# Editing a minibinder against an archaeal RNase H domain protein

The target is an RNase H type-1 domain-containing protein from Archaea.

Target sequence: MSDRLPPSLLLYFDASVRYGEDNATPTSAAVGFVVEDGTETIIEGSLPVRTFVSSAHLEYRALLESVQAVAGLNGRIASLHVHGDADAVIDAVDPTTDATPGDRIMRQRVAAIRAAVEEIPTVTYRAVGRGRNERAHALAQSGHATE

Starting binder sequence: SDFWVEDLAEELQDALKKKAEELGVPEKDYLKARSKINKAMDAINKEEPKEETAKEIGKKVLEKIYEELSQ

Predicted complex (target, then binder):
């Protein structure tokens, strides 16, 4: 294998829920994410989510899907820098915080997220504003099923 | 088994979809019924009952939905 340094990757994730005319009944859900190596996009994810529990849980699902895609890459990864605009999710998965997930699904997804990145030497988590997450948001919006 | 709550949610939603298709239920009514399942699953996730209890709760919710859809 090459003697070149393993990459440092940037990850952005988001979720999207559409509502009906009453603005309360969800009609569809989706997740989106992008992974970059420098200026190069190496992963784009955009997929519908059929089993929707709540918008809060969907944000965890988006992150889980994205880190599983990273874990599926060939080769070693030096670092993964995770960005999202869901502060609660970011705090819950970041081991440097004291945040505790509030329910069973959240705890299960945090554990799965941490397991997916356990072989990566350096993982960081940062909450970012919507303006720094627009690509992931657009991918989530395009992920809704067309039925 | 680590994701049994999500597995239960999927099972209930699949059953509902099949029933709604059999009954010719309008999409609006199907989506409202699905939302009731989602709310029940969120409650299960927060109350953390045993899996067997959660399955019984889900079954009862689905039965009530079927009664409402069959009117």
């Amino acid at each position: 294998m090459s003697d070149r340094l393993p990459p440092s990757l940037l990850l952005y994730f988001d979720a999207s829920v559409r509502y009906g005319e009453d603005n309360a009944t969800p009609t569809s859900a989706a997740v989106g994410f992008v992974v970059e190596d420098g200026t190069e996009t190496i992963i784009e994810g955009s997929l519908p989510v059929r089993t929707f529990v709540s918008s809060a849980h969907l944000e965890y699902r988006a992150l889980l899907e994205s880190v599983q895609a990273v874990a599926g890459l060939n080769g070693r990864i030096a670092s993964l820098h995770v960005h999202g605009d869901a502060d609660a999710v970011i705090d819950a998965v970041d081991p440097t915080t004291d945040a505790t997930p509030g329910d069973r699904i959240m705890r299960q997804r945090v554990a799965a997220i941490r397991a997916a990145v356990e072989e990566i030497p350096t993982v960081t988590y940062r909450a970012v504003g919507r303006g720094r997450n627009e690509r992931a948001h657009a991918l989530a919006q395009s992920g809704h099923a067309t039925e | 088994s680590d994701f049994w709550v999500e597995d239960l949610a999927e099972e209930l939603q699949d059953a509902l979809k099949k029933k709604a298709e059999e009954l010719g239920v309008p999409e609006k009514d199907y989506l409202k019924a699905r939302s009731k399942i989602n709310k029940a699953m969120d409650a299960i996730n927060k109350e953390e009952p045993k899996e067997e209890t959660a399955k019984e709760i889900g079954k009862k919710v689905l039965e009530k939905i079927y009664e409402e859809l069959s009117q």

Every structure and effect described here is computed rather than measured.

## Trial 1: Glu6 and Ser35

The binder gets leucine in place of Glu6 in helix 1 and alanine in place of Ser35 in helix 2. Glu6 forms a salt bridge with the target's Arg109, while Ser35 grazes target Thr25 and Pro26.

Think of the pair as neutral for predicted binding, so the starting design remains the template, the best design so far. Leu6 rests against target Ile105, perhaps trading the salt bridge for a comparable hydrophobic contact, and Ala35 stays peripheral.

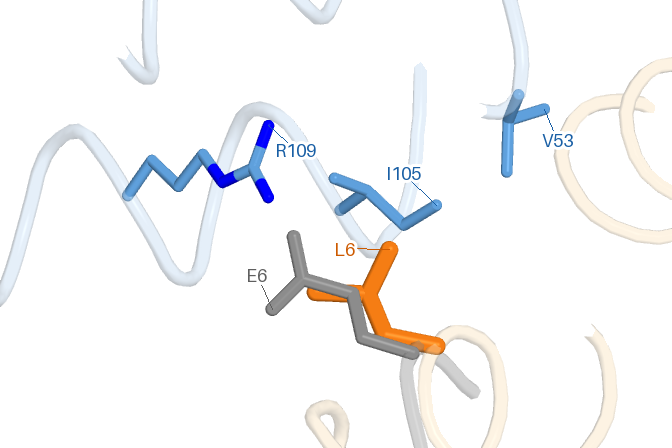
Leucine (orange) in place of Glu6 (gray), with target Val53, Ile105 and Arg109 in blue. In every panel, a dashed line is a polar contact in that particular model; only those that persist from model to model count as bonds in the text.

## Trial 2: Phe3 and Lys50

Two binder loop positions change: tyrosine in place of Phe3, which lies against target Gln108, and aspartate in place of Lys50, which has no lasting target contact.

Assessed by prediction, this binder performs like the template. Tyr3 still meets Gln108 and Asp50 finds no partner, so the interface probably changes little.

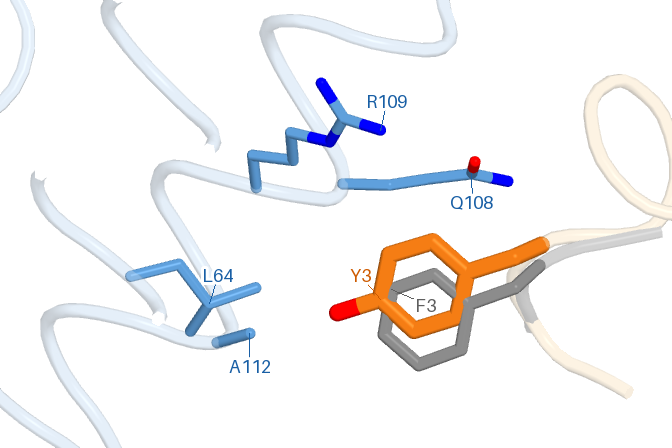
Tyrosine in place of Phe3, with target Leu64, Gln108, Arg109 and Ala112.

## Trial 3: Asp42 and Asn45

Helix 2 takes lysine in place of Asp42 and aspartate in place of Asn45. Asp42 sits near the target's similarly charged Asp103. Asn45 nestles against target Asp103, Arg104 and Ile105, hydrogen bonding to His57, Asp103 and the backbone of Arg104 and Ile105.

What these edits produce is weaker predicted binding, with no reliable placement on the target. Aspartate lacks asparagine's hydrogen bond donor and may repel Asp103, though Lys42 could also be responsible.

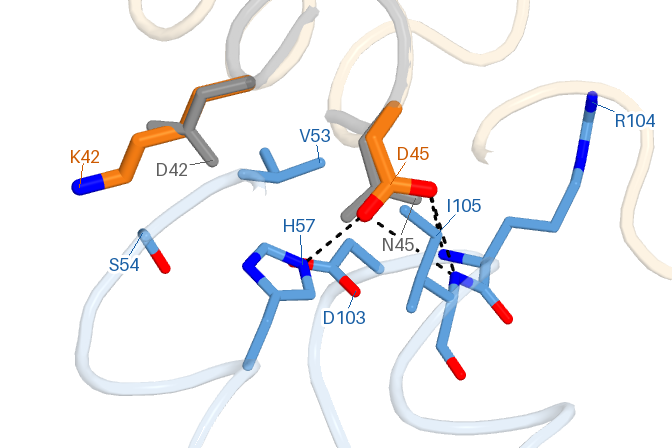
Aspartate in place of Asn45 and lysine in place of Asp42, with target His57, Asp103, Arg104 and Ile105.

## Trial 4: Asn45 and Glu48

Glutamate in place of the hydrogen-bonding Asn45 comes with glycine in place of Glu48. From the loop after helix 2, Glu48 forms a salt bridge with target Arg107 and leans on target Arg104, to which its backbone hydrogen bonds.

Think of this as a predicted downgrade. The binder's position becomes uncertain, plausibly because both edits disturb its hold on the same target patch.

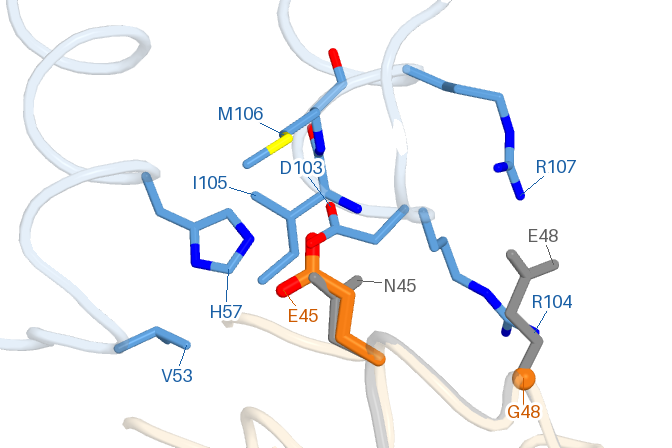
Glutamate in place of Asn45 and glycine in place of Glu48, overlaid on the template's pose, with target His57, Asp103, Arg104 and Arg107.

## Trial 5: Phe3 and Asn38

The binder carries valine in place of Phe3, the neighbor of target Gln108, and glutamine in place of Asn38, which hydrogen bonds from helix 2 to the backbone of target Phe52.

This version is predicted to underperform the template and has no dependable docked arrangement. Valine may be too small, or glutamine too long for the backbone bond; the trial cannot separate them.

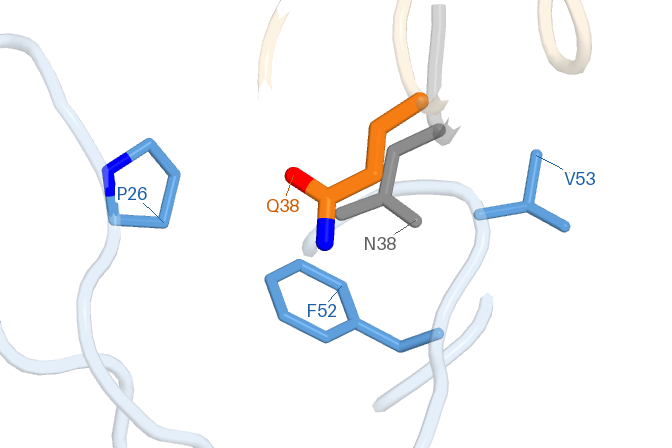
Glutamine in place of Asn38, with target Pro26, Phe52 and Val53.

## Trial 6: Lys46 and Glu48

Next come arginine in place of Lys46, a helix 2 residue that brushes target Asp103, and glutamine in place of Glu48, the partner of target Arg107.

The expected result is weaker binding, and the pose is unresolved. Glutamine keeps glutamate's shape without its charge, so losing the salt bridge is a plausible cause, although Arg46 may contribute.

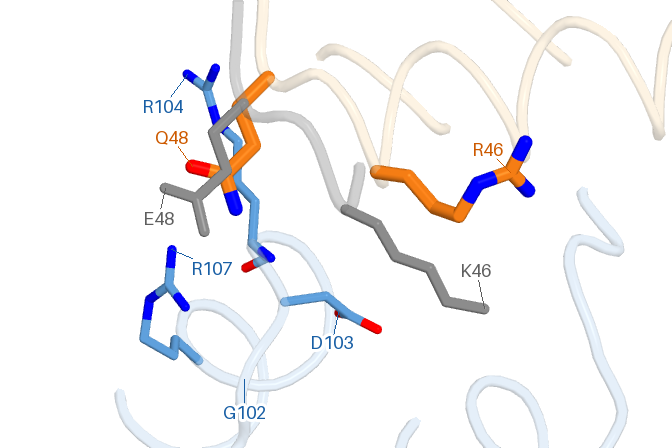
Glutamine in place of Glu48 and arginine in place of Lys46, with target Asp103, Arg104 and Arg107.

## Trial 7: Asp42 and Glu48

Proline in place of Asp42, near target Asp103, accompanies glutamine in place of the salt-bridging Glu48.

Count this as a downgrade in modelled binding, with no trustworthy contacts to inspect. Beyond the missing charge at position 48, proline cannot donate a backbone hydrogen bond and may distort helix 2.

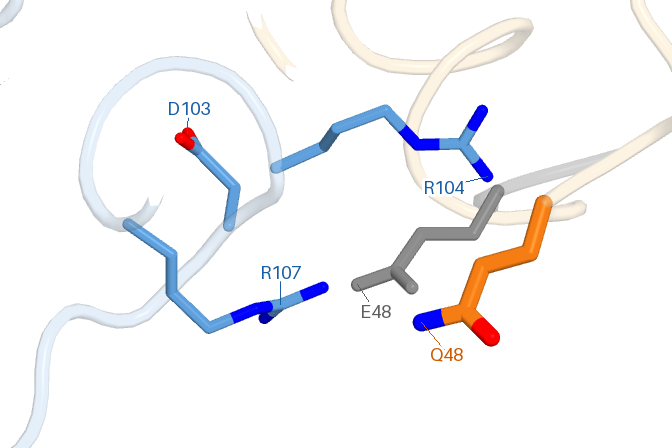
Glutamine in place of Glu48, overlaid on the template's pose, with target Asp103, Arg104 and Arg107.

## Trial 8: Glu6, Asp42 and Glu47

This trial puts leucine in place of Glu6, asparagine in place of Asp42 and alanine in place of Glu47. Glu6 pairs with target Arg109, Asp42 lies near target Asp103, and Glu47 in helix 2 has no steady partner.

Assessed computationally, the binder matches the template. Leu6 meets target Ile105 and Asn42 meets target Val53, gains that may only offset the lost salt bridge.

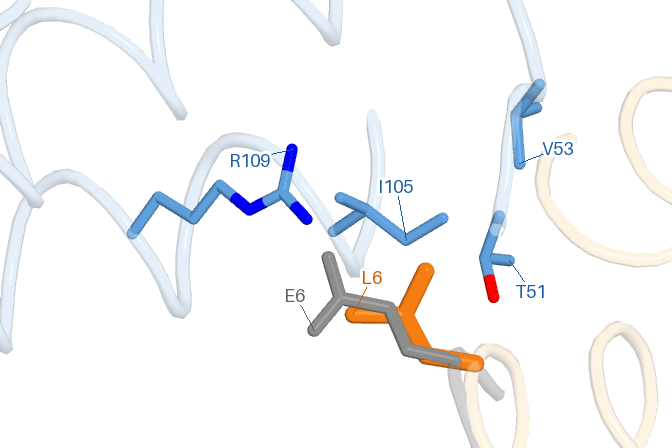
Leucine in place of Glu6, with target Thr51, Val53, Ile105 and Arg109.

## Trial 9: Phe3

The sole edit is tyrosine in place of Phe3, adding a hydroxyl to the ring beside target Gln108.

What it produces is essentially unaltered predicted binding. Tyr3 only skims target Gln108 and Ala112, suggesting that the hydroxyl adds little in this setting.

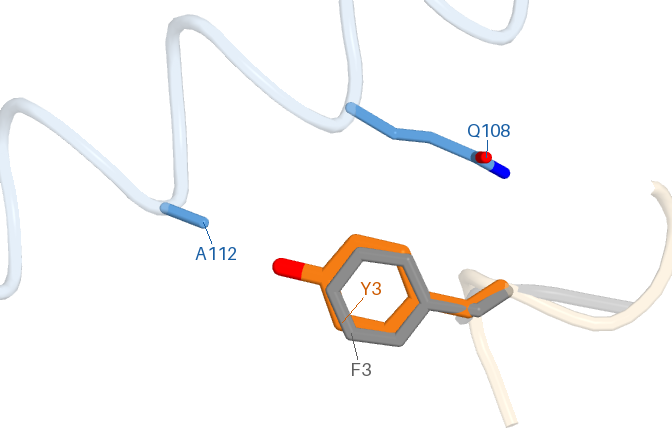
Tyrosine in place of Phe3, with target Gln108 and Ala112.

## Trial 10: Glu48

Lysine in place of Glu48 reverses the charge of the binder residue that contacts target Arg104 and Arg107.

Think of the reversal as a predicted downgrade, leaving no convincing pose. Lysine probably repels both arginines. A need for negative charge here would also fit the glycine and glutamine variants.

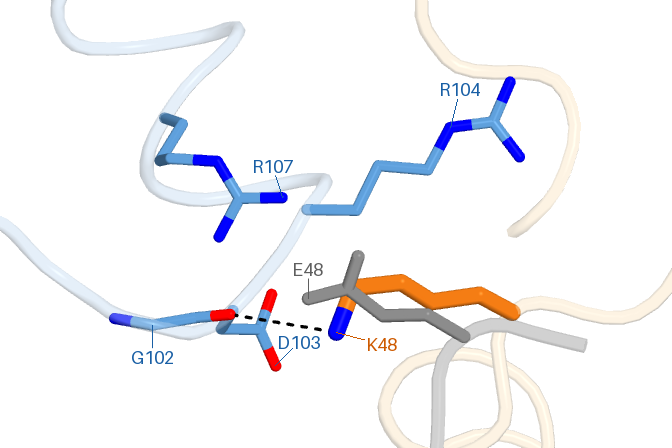
Lysine in place of Glu48, with target Asp103, Arg104 and Arg107.

## Trial 11: Asn45

Glutamate in place of Asn45 now appears alone, changing the amide that hydrogen bonds to target His57, Asp103 and the adjoining backbone.

In the prediction, the binder falls short of the template and cannot be placed reliably. A longer, negative side chain with no donor seems poorly suited to a site beside Asp103.

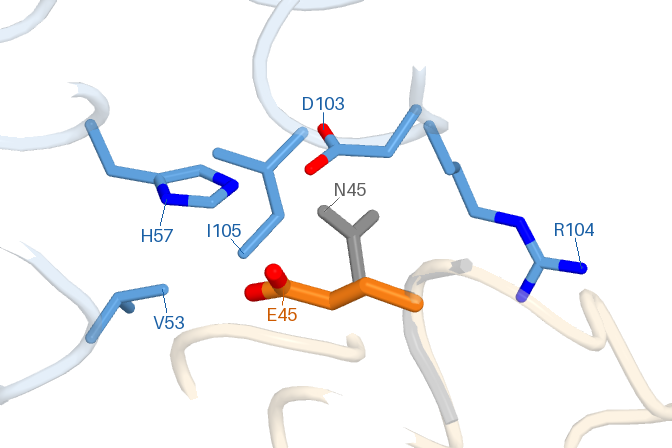
Glutamate in place of Asn45, with target His57, Asp103, Arg104 and Ile105.

## Trial 12: Phe3, Glu6 and Tyr66

Tyrosine in place of Phe3 and leucine in place of Glu6 join isoleucine in place of Tyr66. Phe3 touches target Gln108, Glu6 pairs with target Arg109, and Tyr66 in helix 3 makes no consistent target contact.

What the combination produces is tighter predicted binding, and it becomes the template. Tyr3 lies against both Gln108 and Arg109, and Leu6 against target Ile105. Binder Arg34 gains a hydrogen bond to the backbone of target Pro26, and binder Lys46 a salt bridge with target Asp103. Tyr3 and Leu6 appeared separately in neutral trials, so they may cooperate, or Ile66 may adjust how the helices sit.

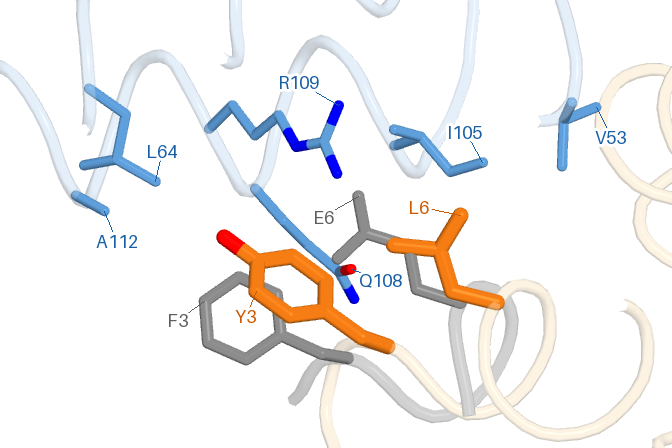
Tyrosine in place of Phe3 and leucine in place of Glu6, with target Val53, Ile105, Gln108 and Arg109.

## Trial 13: Tyr3 and Lys46

The new template receives tryptophan in place of Tyr3, which contacts target Gln108 and Arg109, and asparagine in place of Lys46, which pairs with target Asp103.

Consider this a downgrade in expected binding, with the docking left in doubt. The bulkier ring may not fit, or the lysine's charge may be missed.

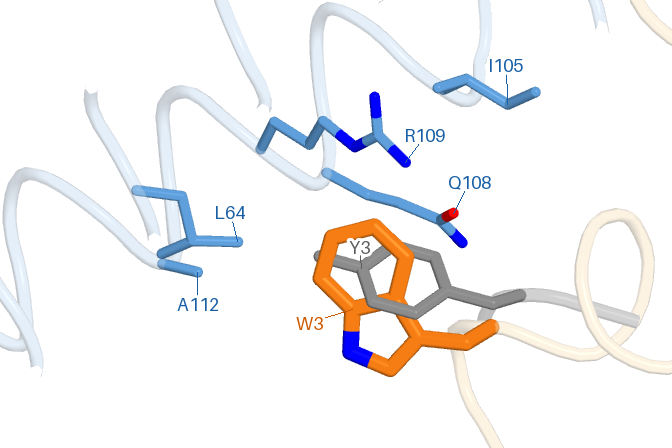
Tryptophan in place of Tyr3, with target Leu64, Gln108, Arg109 and Ala112.

## Trial 14: Tyr3, Asp42 and Asn45

The edits are phenylalanine in place of Tyr3, leucine in place of Asp42 and aspartate in place of Asn45. Tyr3 meets target Gln108 and Arg109, Asp42 now touches target Val53, and Asn45 hydrogen bonds to target His57 and Asp103.

Once modelled, the binder underperforms the template. Phe3 keeps the ring's contacts, Leu42 reaches Val53 and His57, and Asp45 forms a salt bridge with target Arg104. Binder Val5 and Asn38 also gain contacts. However, Asn45's hydrogen bonds and the bridge from binder Lys46 to Asp103 disappear, and these losses may outweigh the gains.

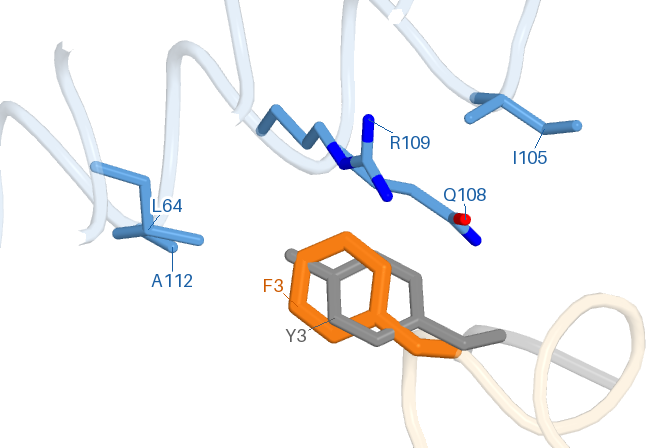
Phenylalanine in place of Tyr3, with target Leu64, Gln108, Arg109 and Ala112.

## Trial 15: Asp42 and Lys50

Asparagine in place of Asp42 comes with aspartate in place of Lys50. Asp42 rests on target Val53 close to target Asp103, while Lys50 lacks a stable contact.

The pair yields tighter computed binding and is carried forward. Asn42 keeps the Val53 contact. Binder Asn38 also touches Val53 and regains its bond to the backbone of target Phe52, although binder Asn45 loses its bond to target His57. Less repulsion from Asp103 is a reasonable explanation, but neither edit is isolated, and each appeared in a neutral trial on the starting design.

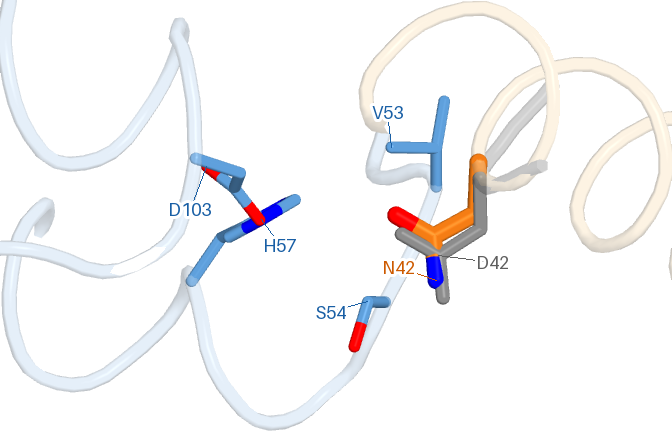
Asparagine in place of Asp42, with target Val53, Ser54, His57 and Asp103.

## Trial 16: Glu10

Helix 1 gets lysine in place of Glu10, which lies against target Arg50 and Thr51 and forms a salt bridge with that arginine.

Think of this as a large downgrade to predicted binding. Lys10 puts positive charge beside Arg50, probably turning attraction into repulsion. Binder Tyr3, Arg34 and Asn38 lose contacts while Val5 and Asn45 gain them, suggesting a shift across the interface.

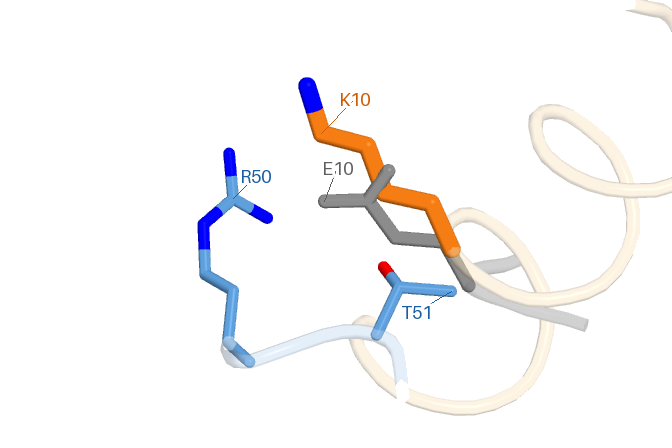
Lysine in place of Glu10, with target Arg50 and Thr51.

## Trial 17: Pro49

Isoleucine in place of Pro49 changes a binder loop residue with no regular target contact.

Assessed by prediction, this binder outperforms the template and replaces it. Ile49 only grazes target Arg104, which hardly explains the gain. Removing proline's backbone constraint might help the loop carrying Glu48 settle.

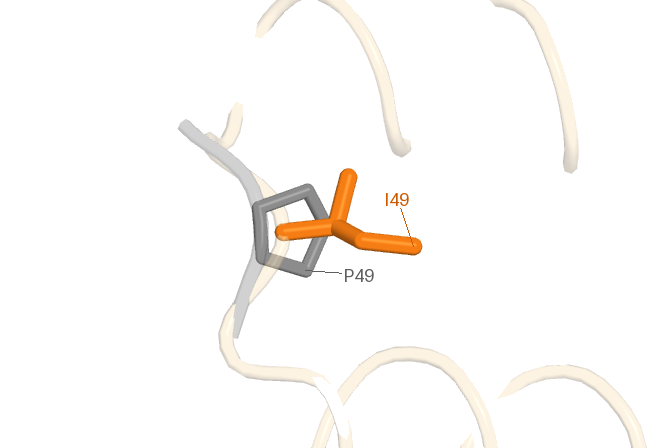
Isoleucine in place of Pro49, with no target residue near enough to draw.

## Trial 18: Trp4 and Glu47

The binder takes phenylalanine in place of Trp4 and alanine in place of Glu47. Trp4, in helix 1, lightly touches target Arg104, and Glu47 has no persistent partner.

What these edits produce is tighter predicted binding, and both are kept. Phe4 still only brushes Arg104 and Ala47 makes no steady contact, so the contacts leave this gain unexplained.

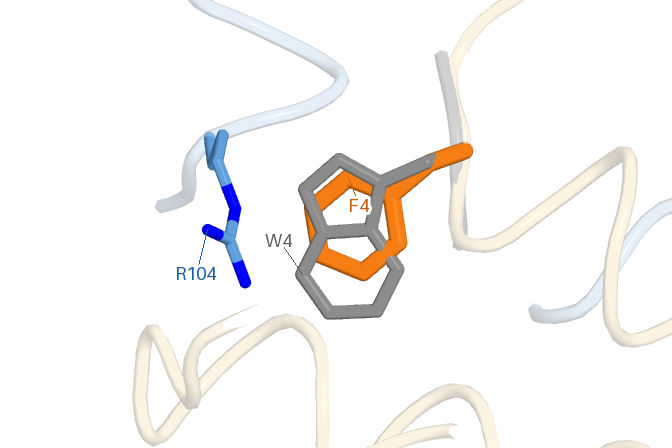
Phenylalanine in place of Trp4, with target Arg104.

## What this target wants from a binder

The best design comes from trial 18, with a confidently modelled interface and far better predicted binding than the start. It carries Tyr3, Phe4, Leu6, Asn42, Ala47, Ile49, Asp50 and Ile66.

Final binder sequence: SDYFVLDLAEELQDALKKKAEELGVPEKDYLKARSKINKAMNAINKAEIDEETAKEIGKKVLEKIIEELSQ

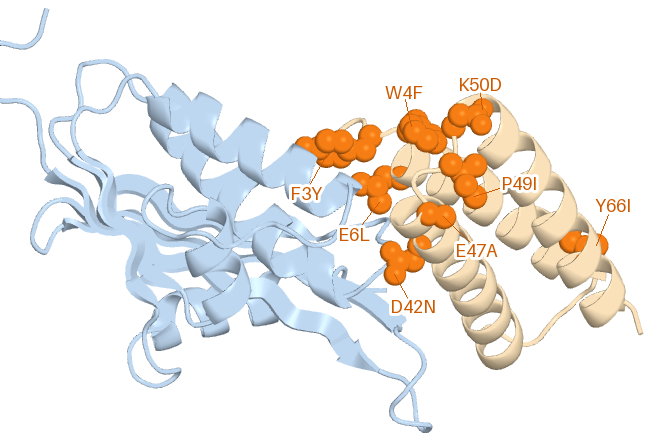
The final complex, with the target pale blue, the binder pale orange and side chains that differ from the start as orange spheres.

The predictions favor acidic binder residues at two sites: Glu10 and Asp14 facing target Arg50, and Glu48 facing target Arg107. Along helix 2 they favor short, neutral amides, with Asn38 bonding to the backbone of target Phe52, Asn42 against target Val53, and Asn45 bonding to target Asp103.

The favored packing puts hydrophobic Leu6 on target Val53 and Ile105, and the ring of Tyr3 along target Gln108 and Arg109. Binder Met41 also meets Val53, Leu31 meets target Thr27, and Arg34 bonds to the backbone of target Pro26 and Thr27, though these three and Asp14 are never varied.

Above all, the predictions argue against positive charge at binder position 10. They also disfavor lysine at 48 and an acid at 45. Neutral residues at 48, proline at 42, glutamine at 38, replacements for Lys46, and valine or tryptophan at 3 are suspect too, but that evidence comes only from combined edits.